# Mutations in a minibinder against an OmpH family outer membrane protein

The target was a bacterial OmpH family outer membrane protein.

Target sequence: MKRVKYIATALLFLALQGAAHAQQLKIGLVDFQKALNDVEEGKRAKASLKAQFDQKQNALTAKQNQLKSLKDQLETQRAALSGDAMKQKEAEYRDKFLDLQKTLGQFRNEISTKESEMTQSIIVRLRKTVQSVGQRENYNLIFETSQDAVLYAPGATDLTAQVVQAFNSGK

Starting minibinder sequence: SDEIEELIEVLKEAIKKLRKAKKDFFSKIKIVSAIAEISDDLKKELSKVSGLSKSEAEDFYLYAVLELLKVLQ

Predicted starting complex, target first:
Amino acid sequence: MKRVKYIATALLFLALQGAAHAQQLKIGLVDFQKALNDVEEGKRAKASLKAQFDQKQNALTAKQNQLKSLKDQLETQRAALSGDAMKQKEAEYRDKFLDLQKTLGQFRNEISTKESEMTQSIIVRLRKTVQSVGQRENYNLIFETSQDAVLYAPGATDLTAQVVQAFNSGK
Amino acid sequence: SDEIEELIEVLKEAIKKLRKAKKDFFSKIKIVSAIAEISDDLKKELSKVSGLSKSEAEDFYLYAVLELLKVLQ
């Protein structure tokens, strides 16, 4: 009788320790898309990219206007120009249009590359910041949520604002 | 011809969709890439239209690219 009581008491104690340990699982969530937009470096990167975009768009618009002007000259001067002078002016128009196409291609490539470089740089540092927050706050797991990968997590803590604050402070 | 009229309608629909998509700065970046891609595709499609002179194909291509670029303005 007494040996059975001691065995039952020991098993209950072990079960209680296991239950207490399981209750300490700590799960976090971070929205990288929101964090990217909210960090100060992300805001500065967006502003820099917009300035470059606007500069390139203005250059492209200037070339469009030059091309429109050259087309108007061709139409106005057709009767007054010799066949050879007209062919030369038509070649100039075609060359200006090829330059416009080249400029559009360069615009696409340069702005897309710059956006990718800026985004990738910030994401790498966001991942490091998340790891630092997770270690400091004793999280077991932290999930990224911007792609709808987490559909239900009522017990998880949204760390996005805390990660943004840590990122901005360099911690 | 019917092929050119179809290309005109495709171009008009593309411009309409691009204008609806132009909502913020990041959509403008995607629109630049779309214009460049549509321009390249149009060049290929015009080379396939039988009975179209090189001059006529170039004139339509120039018109279409200039109309697409107005979306950015």

All structures were predicted, and every binding outcome was computed from them rather than measured.

## K28I and L62K

The starting design served as the first reference. K28I replaced a helix 2 lysine that lay against target F53, and L62K replaced a helix 3 leucine that touched target Y93 and F97. The pair was predicted to weaken affinity greatly and was not kept. No reliable binding pose emerged. A charge beside the target's aromatic rings may have been costly, as may the loss of the long K28 side chain, but the effects could not be separated.

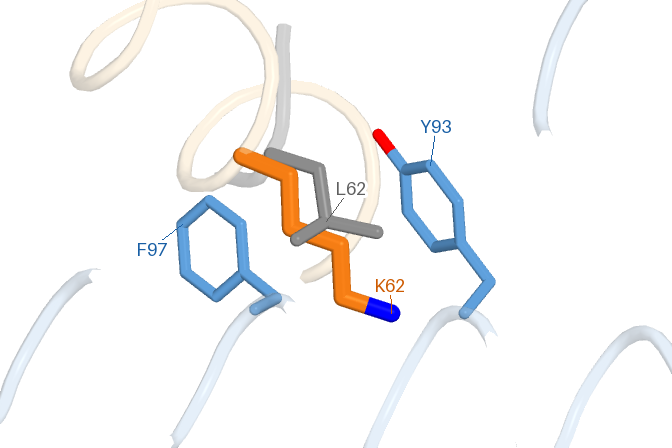
Binder mutation L62K, with the old side chain in gray, the new one in orange, and target Y93 and F97 in blue. These views use one predicted model apiece and draw its polar contacts as dashes; the discussion ignores those that don't recur across predictions.

## I29R and A36T

Both mutations fell in binder helix 2, where I29 nestled among target L49, F53 and I111, and A36 touched target R108. The computed effect on binding was strongly unfavorable, so the reference stood. The variant could not be placed on the target with confidence. Arginine probably suited the nonpolar surroundings of position 29 poorly, although A36T may have contributed.

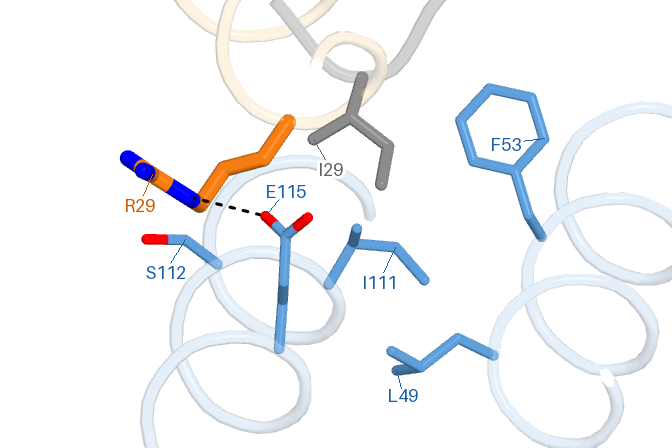
Binder mutation I29R with target L49, F53, I111, S112 and E115.

## L69K and L72I

Near the end of binder helix 3, L69 rested on target Q64 and L104, while L72 formed a backbone hydrogen bond to target Q57. With L69K and L72I, predicted binding dropped sharply, and neither was retained. The bound arrangement was uncertain. Lysine may have brought an uncompensated charge close to target L104, and the β-branched isoleucine may have disturbed the helix end.

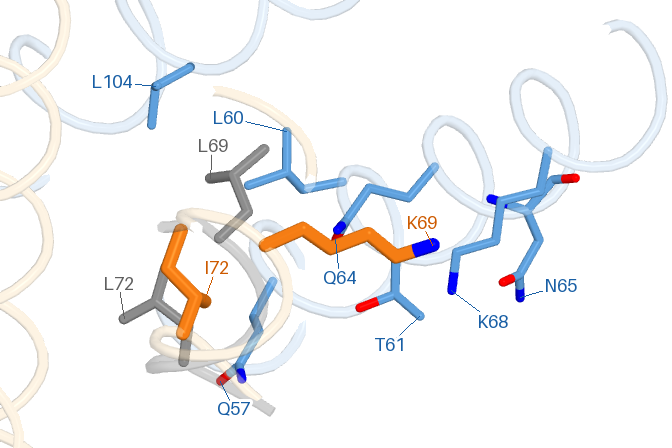
Binder mutations L69K and L72I, overlaid on the reference pose, with target residues including Q57, Q64 and L104.

## S33D and L72H

S33D altered a helix 2 serine in contact with target R108, and L72H altered the leucine whose backbone bonded to target Q57. The complex was expected to be much looser than with the reference, which remained in place. No dependable pose was found. Aspartate might have paired with the nearby arginine, but any such attraction evidently did not offset the cost of one or both mutations.

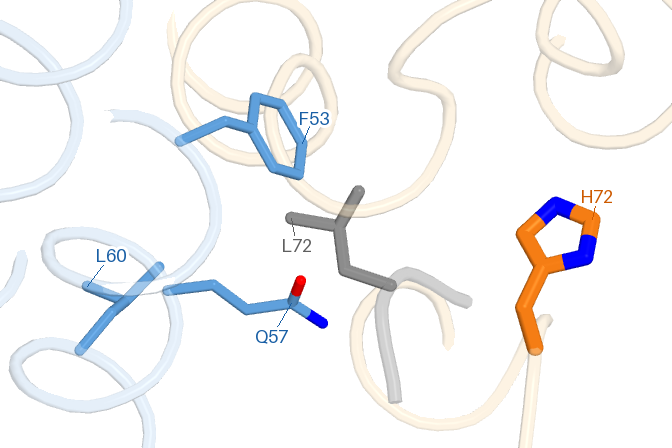
Binder mutation L72H, overlaid on the reference pose, with target F53, Q57 and L60.

## I29W and Q73N

I29W enlarged the binder residue seated against target L49, F53 and I111. Q73N shortened the binder's terminal residue, which only grazed target Q57 and Q64. Carrying both, the binder was predicted to attach far less firmly, and the variant was set aside. Its position on the target was unresolved. Because Q73 made so little contact, the bulk of tryptophan at position 29 was the likelier cause.

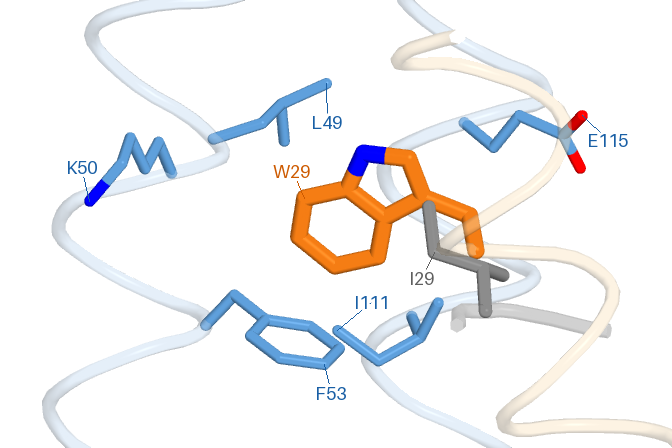
Binder mutation I29W with target L49, K50, F53, I111 and E115.

## A57K and K70D

A57K added a positive charge to binder helix 3, and K70D reversed a charge farther along it. Neither original residue touched the target consistently. The pair was predicted to improve affinity, and the variant became the reference.

Binder D70 formed a hydrogen bond to target Q64 and a salt bridge with target K68, whereas binder K57 found no stable partner. The contacts suggested that an acid complemented the target's lysine better than another lysine had, although K70D was not tested alone.

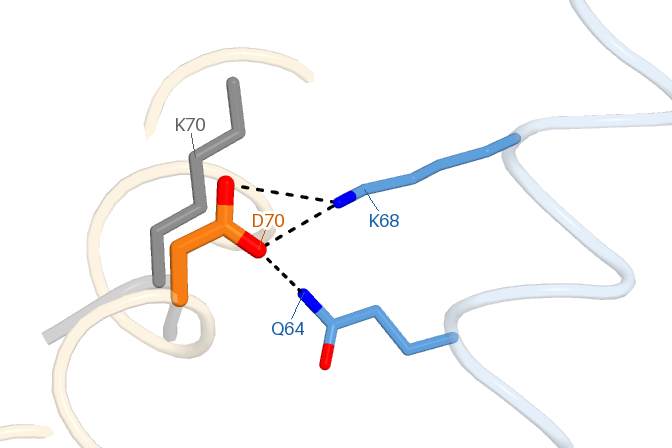
Binder mutation K70D with target Q64 and K68.

## I8M and F25P

I8M changed a helix 1 residue with no lasting target contact. F25P replaced a helix 2 phenylalanine that lay across target K46, L49, K50 and F53. The modelled effect was highly unfavorable to binding, and the reference was retained.

Binder M8 still had no steady partner, and P25 only brushed target K50. Binder V32 also lost its contact with target R108, as did binder L69 with target L104. Proline removed a broad aromatic surface and cannot donate a backbone hydrogen bond, so it probably both weakened local packing and unsettled helix 2.

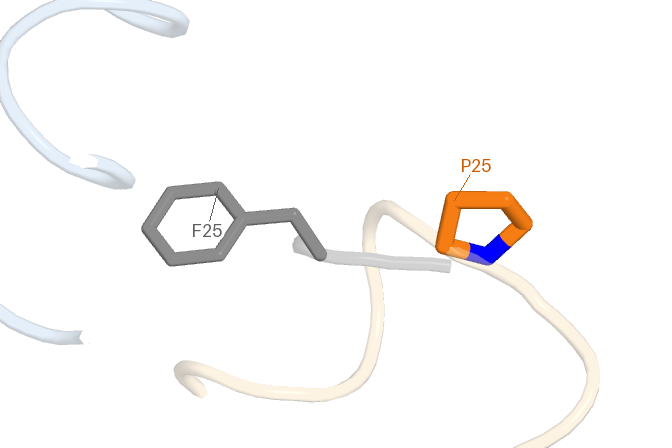
Binder mutation F25P, with the reference binder overlaid on the new pose and no target residue near enough to be drawn.

## E37Q and D70F

E37Q neutralized a helix 2 glutamate in marginal contact with target R108. D70F replaced the aspartate that bonded to target Q64 and K68. Computed binding fell steeply, and both mutations were discarded. The prediction gave no trustworthy pose. Phenylalanine could form neither of the aspartate's polar bonds, a plausible cause, though removing a negative charge near target R108 may also have mattered.

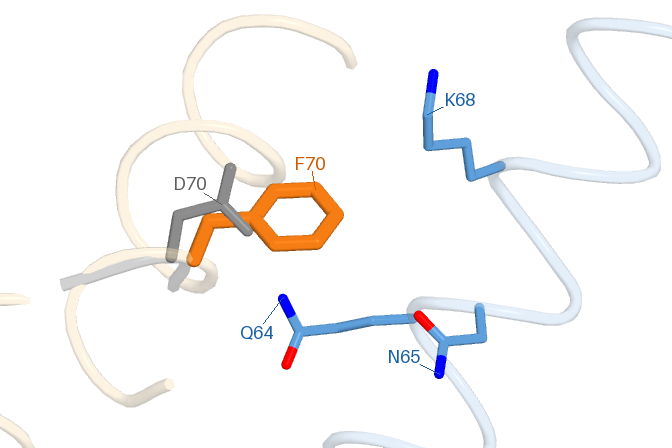
Binder mutation D70F with target Q64, N65 and K68.

## V32Y and L72H

Binder V32, in helix 2, sat among target F53, F107 and R108, and binder L72 made its backbone bond to target Q57. With V32Y and L72H, the predicted complex was far looser, leaving the reference unchanged. New contacts could not be assigned reliably. Tyrosine may have been too large for the valine's site, but L72H had appeared in another unfavorable variant and could equally have been responsible.

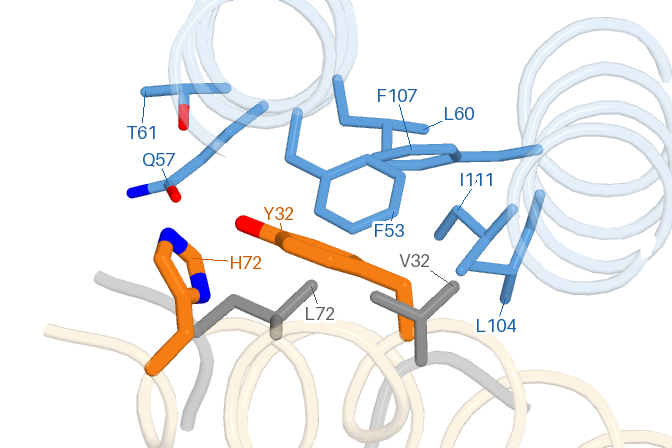
Binder mutations V32Y and L72H with target residues including F53, Q57, L60 and F107.

## I35V and L72Y

I35V trimmed a helix 2 residue that scarcely reached target L104, and L72Y put an aromatic ring on the residue bonded to target Q57. The resulting binder was expected to hold the target much less firmly and was not carried forward. It adopted no convincing pose. Every replacement of binder L72 had accompanied a large predicted loss, suggesting that leucine mattered there. Its backbone bond did not explain this, however, and each variant carried a second mutation.

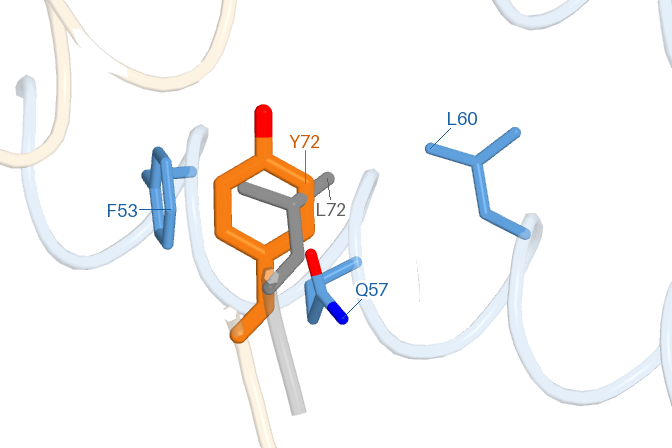
Binder mutation L72Y with target F53, Q57 and L60.

## L62Q and L69I

In binder helix 3, L62Q replaced the leucine on target Y93 and F97, and L69I reshaped the one that now touched target Q64, L100 and L104. Together they improved predicted affinity, and this variant became the reference.

Binder Q62 kept contact with target F97, while binder I69 met target L60, Q64 and L100. Elsewhere, binder I35 settled against target L104, and binder Q73 gained a hydrogen bond to target T61. Unlike the lysines tried earlier, both replacements were uncharged, and they may have allowed a closer overall fit. Their separate contributions were unknown.

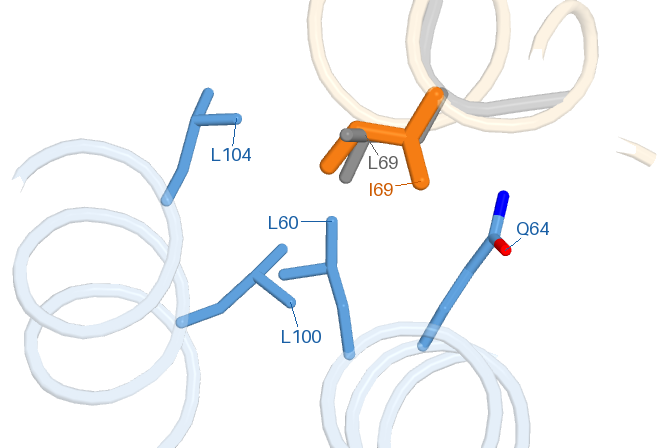
Binder mutation L69I with target L60, Q64, L100 and L104.

## E58Q and Y61K

E58Q neutralized a helix 3 glutamate that formed a salt bridge with target R94. Y61K replaced a tyrosine that touched target F97 and hydrogen-bonded to target Q101. The pair had essentially no effect on computed binding, so the reference was kept.

Binder Q58 made only slight contact with target R94, and binder K61 lay against target F97 without the hydrogen bond. In the binder, A36 reached target L104, S39 bonded to target Q101, and D40 replaced E37 as the salt-bridge partner of target R108. These gains may have balanced the losses.

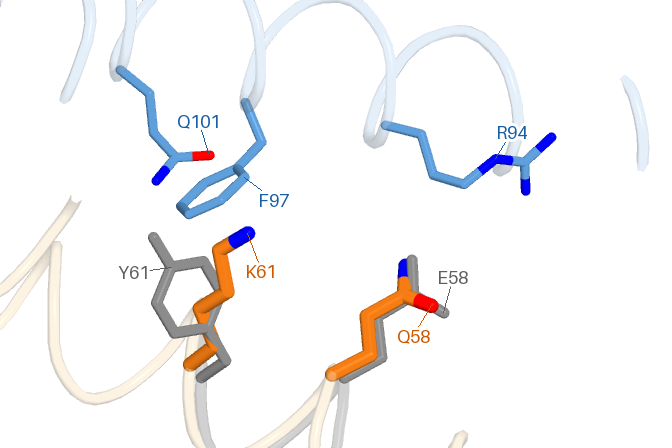
Binder mutations Y61K and E58Q with target R94, F97 and Q101.

## A36V and S55K

A36V enlarged the helix 2 alanine beside target R108, and S55K changed a helix 3 serine with no consistent target contact. Predicted binding rose, and the variant was adopted as the reference.

Binder V36 touched both L104 and R108 of the target, while binder K55 gained no steady partner. Binder S33 and I69 made contact with target R108 and L104, respectively, although binder I35 left target L104 and binder E37 lost its salt bridge. Valine probably filled space that alanine had left open. The similarly sized threonine had been tested only alongside I29R, so that result said little about this position.

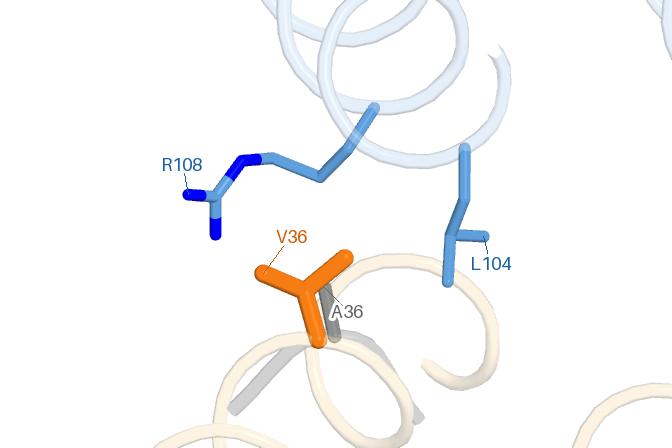
Binder mutation A36V with target L104 and R108.

## I29F and S33V

In binder helix 2, I29F replaced the isoleucine against target L49, F53, I111 and E115, and S33V replaced the serine against target R108. The modelled complex was likely looser than with the reference, and the variant was dropped.

Both new residues kept the same partners, and binder V32 additionally reached target I111, so the contacts did not explain the decline. Taken with the arginine and tryptophan variants, the result suggested that position 29 accommodated larger side chains poorly, though S33V may have shared the cost.

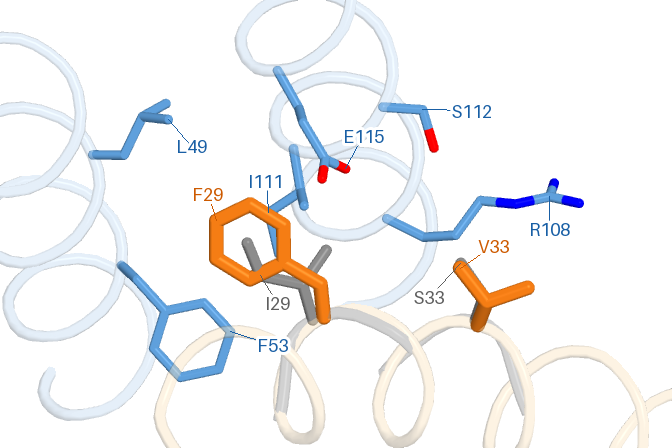
Binder mutations I29F and S33V with target residues including L49, F53, R108 and I111.

## Q62H and L66I

In binder helix 3, Q62 by now touched both Y93 and F97 of the target. Binder L66 lay against target Q64, L67 and L100, with a backbone hydrogen bond to that glutamine. Carrying Q62H and L66I, the binder was predicted to attach about as firmly as before, and the reference stood.

Binder H62 retained both aromatic partners. Binder I66 kept the backbone bond and exchanged target L100 for K68. The largely preserved packing probably accounted for the similar outcome.

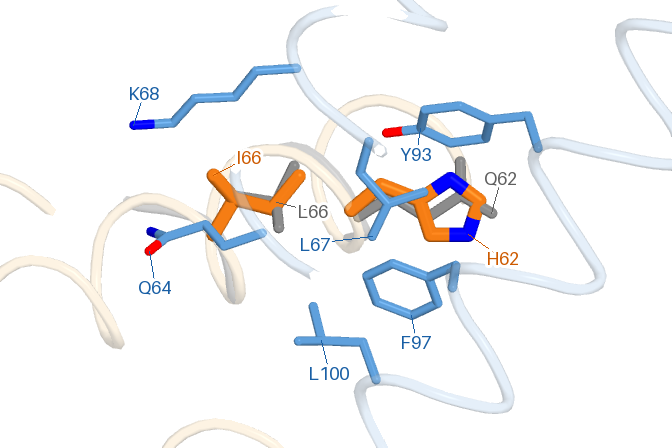
Binder mutations L66I and Q62H with target Q64, L67, K68, Y93, F97 and L100.

## The design with A36V, S55K, A57K, L62Q, L69I and K70D

The best design overall carried these six mutations. It was predicted to bind far better than the starting design, and its interface was modelled with confidence.

Final sequence: SDEIEELIEVLKEAIKKLRKAKKDFFSKIKIVSAIVEISDDLKKELSKVSGLSKKEKEDFYQYAVLELIDVLQ

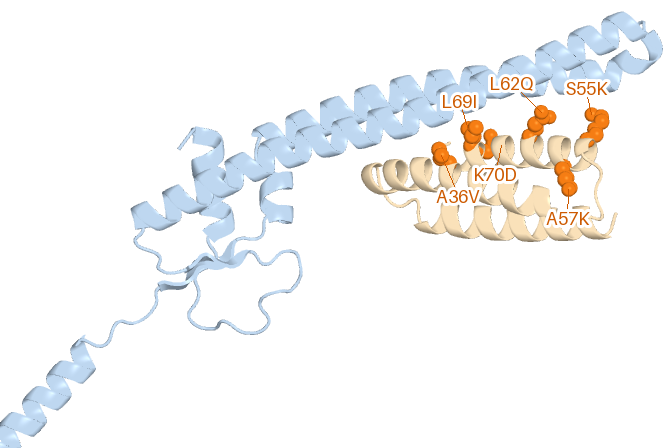
The whole final complex, with the target in pale blue, the binder in pale orange, and side chains that differ from the start as orange spheres.

## What the predictions favored

The predictions favored two binder helices laid against a largely nonpolar, helical target surface. On helix 2, an aromatic F25 and aliphatic I29 and V32 covered the patch formed by target L49, F53, F107 and I111. Binder K28 touched target F53 and hydrogen-bonded to target Q57, and a small branched residue at position 36 reached target L104 and R108.

On helix 3, they favored aliphatic residues at positions 66 and 69 against target L60, L67, L100 and L104, an acid at position 70 facing target Q64 and K68, and leucine retained at position 72. Positions 58, 61 and 62 appeared more tolerant, with glutamine or histidine at 62 accepted beside the target's aromatic rings.

Because mutations were tested in pairs, the features to avoid were inferred. They were proline at binder position 25, bulkier residues at 29 or 32, positive charge at 29, 62 or 69, and a nonpolar ring in place of the acid at 70.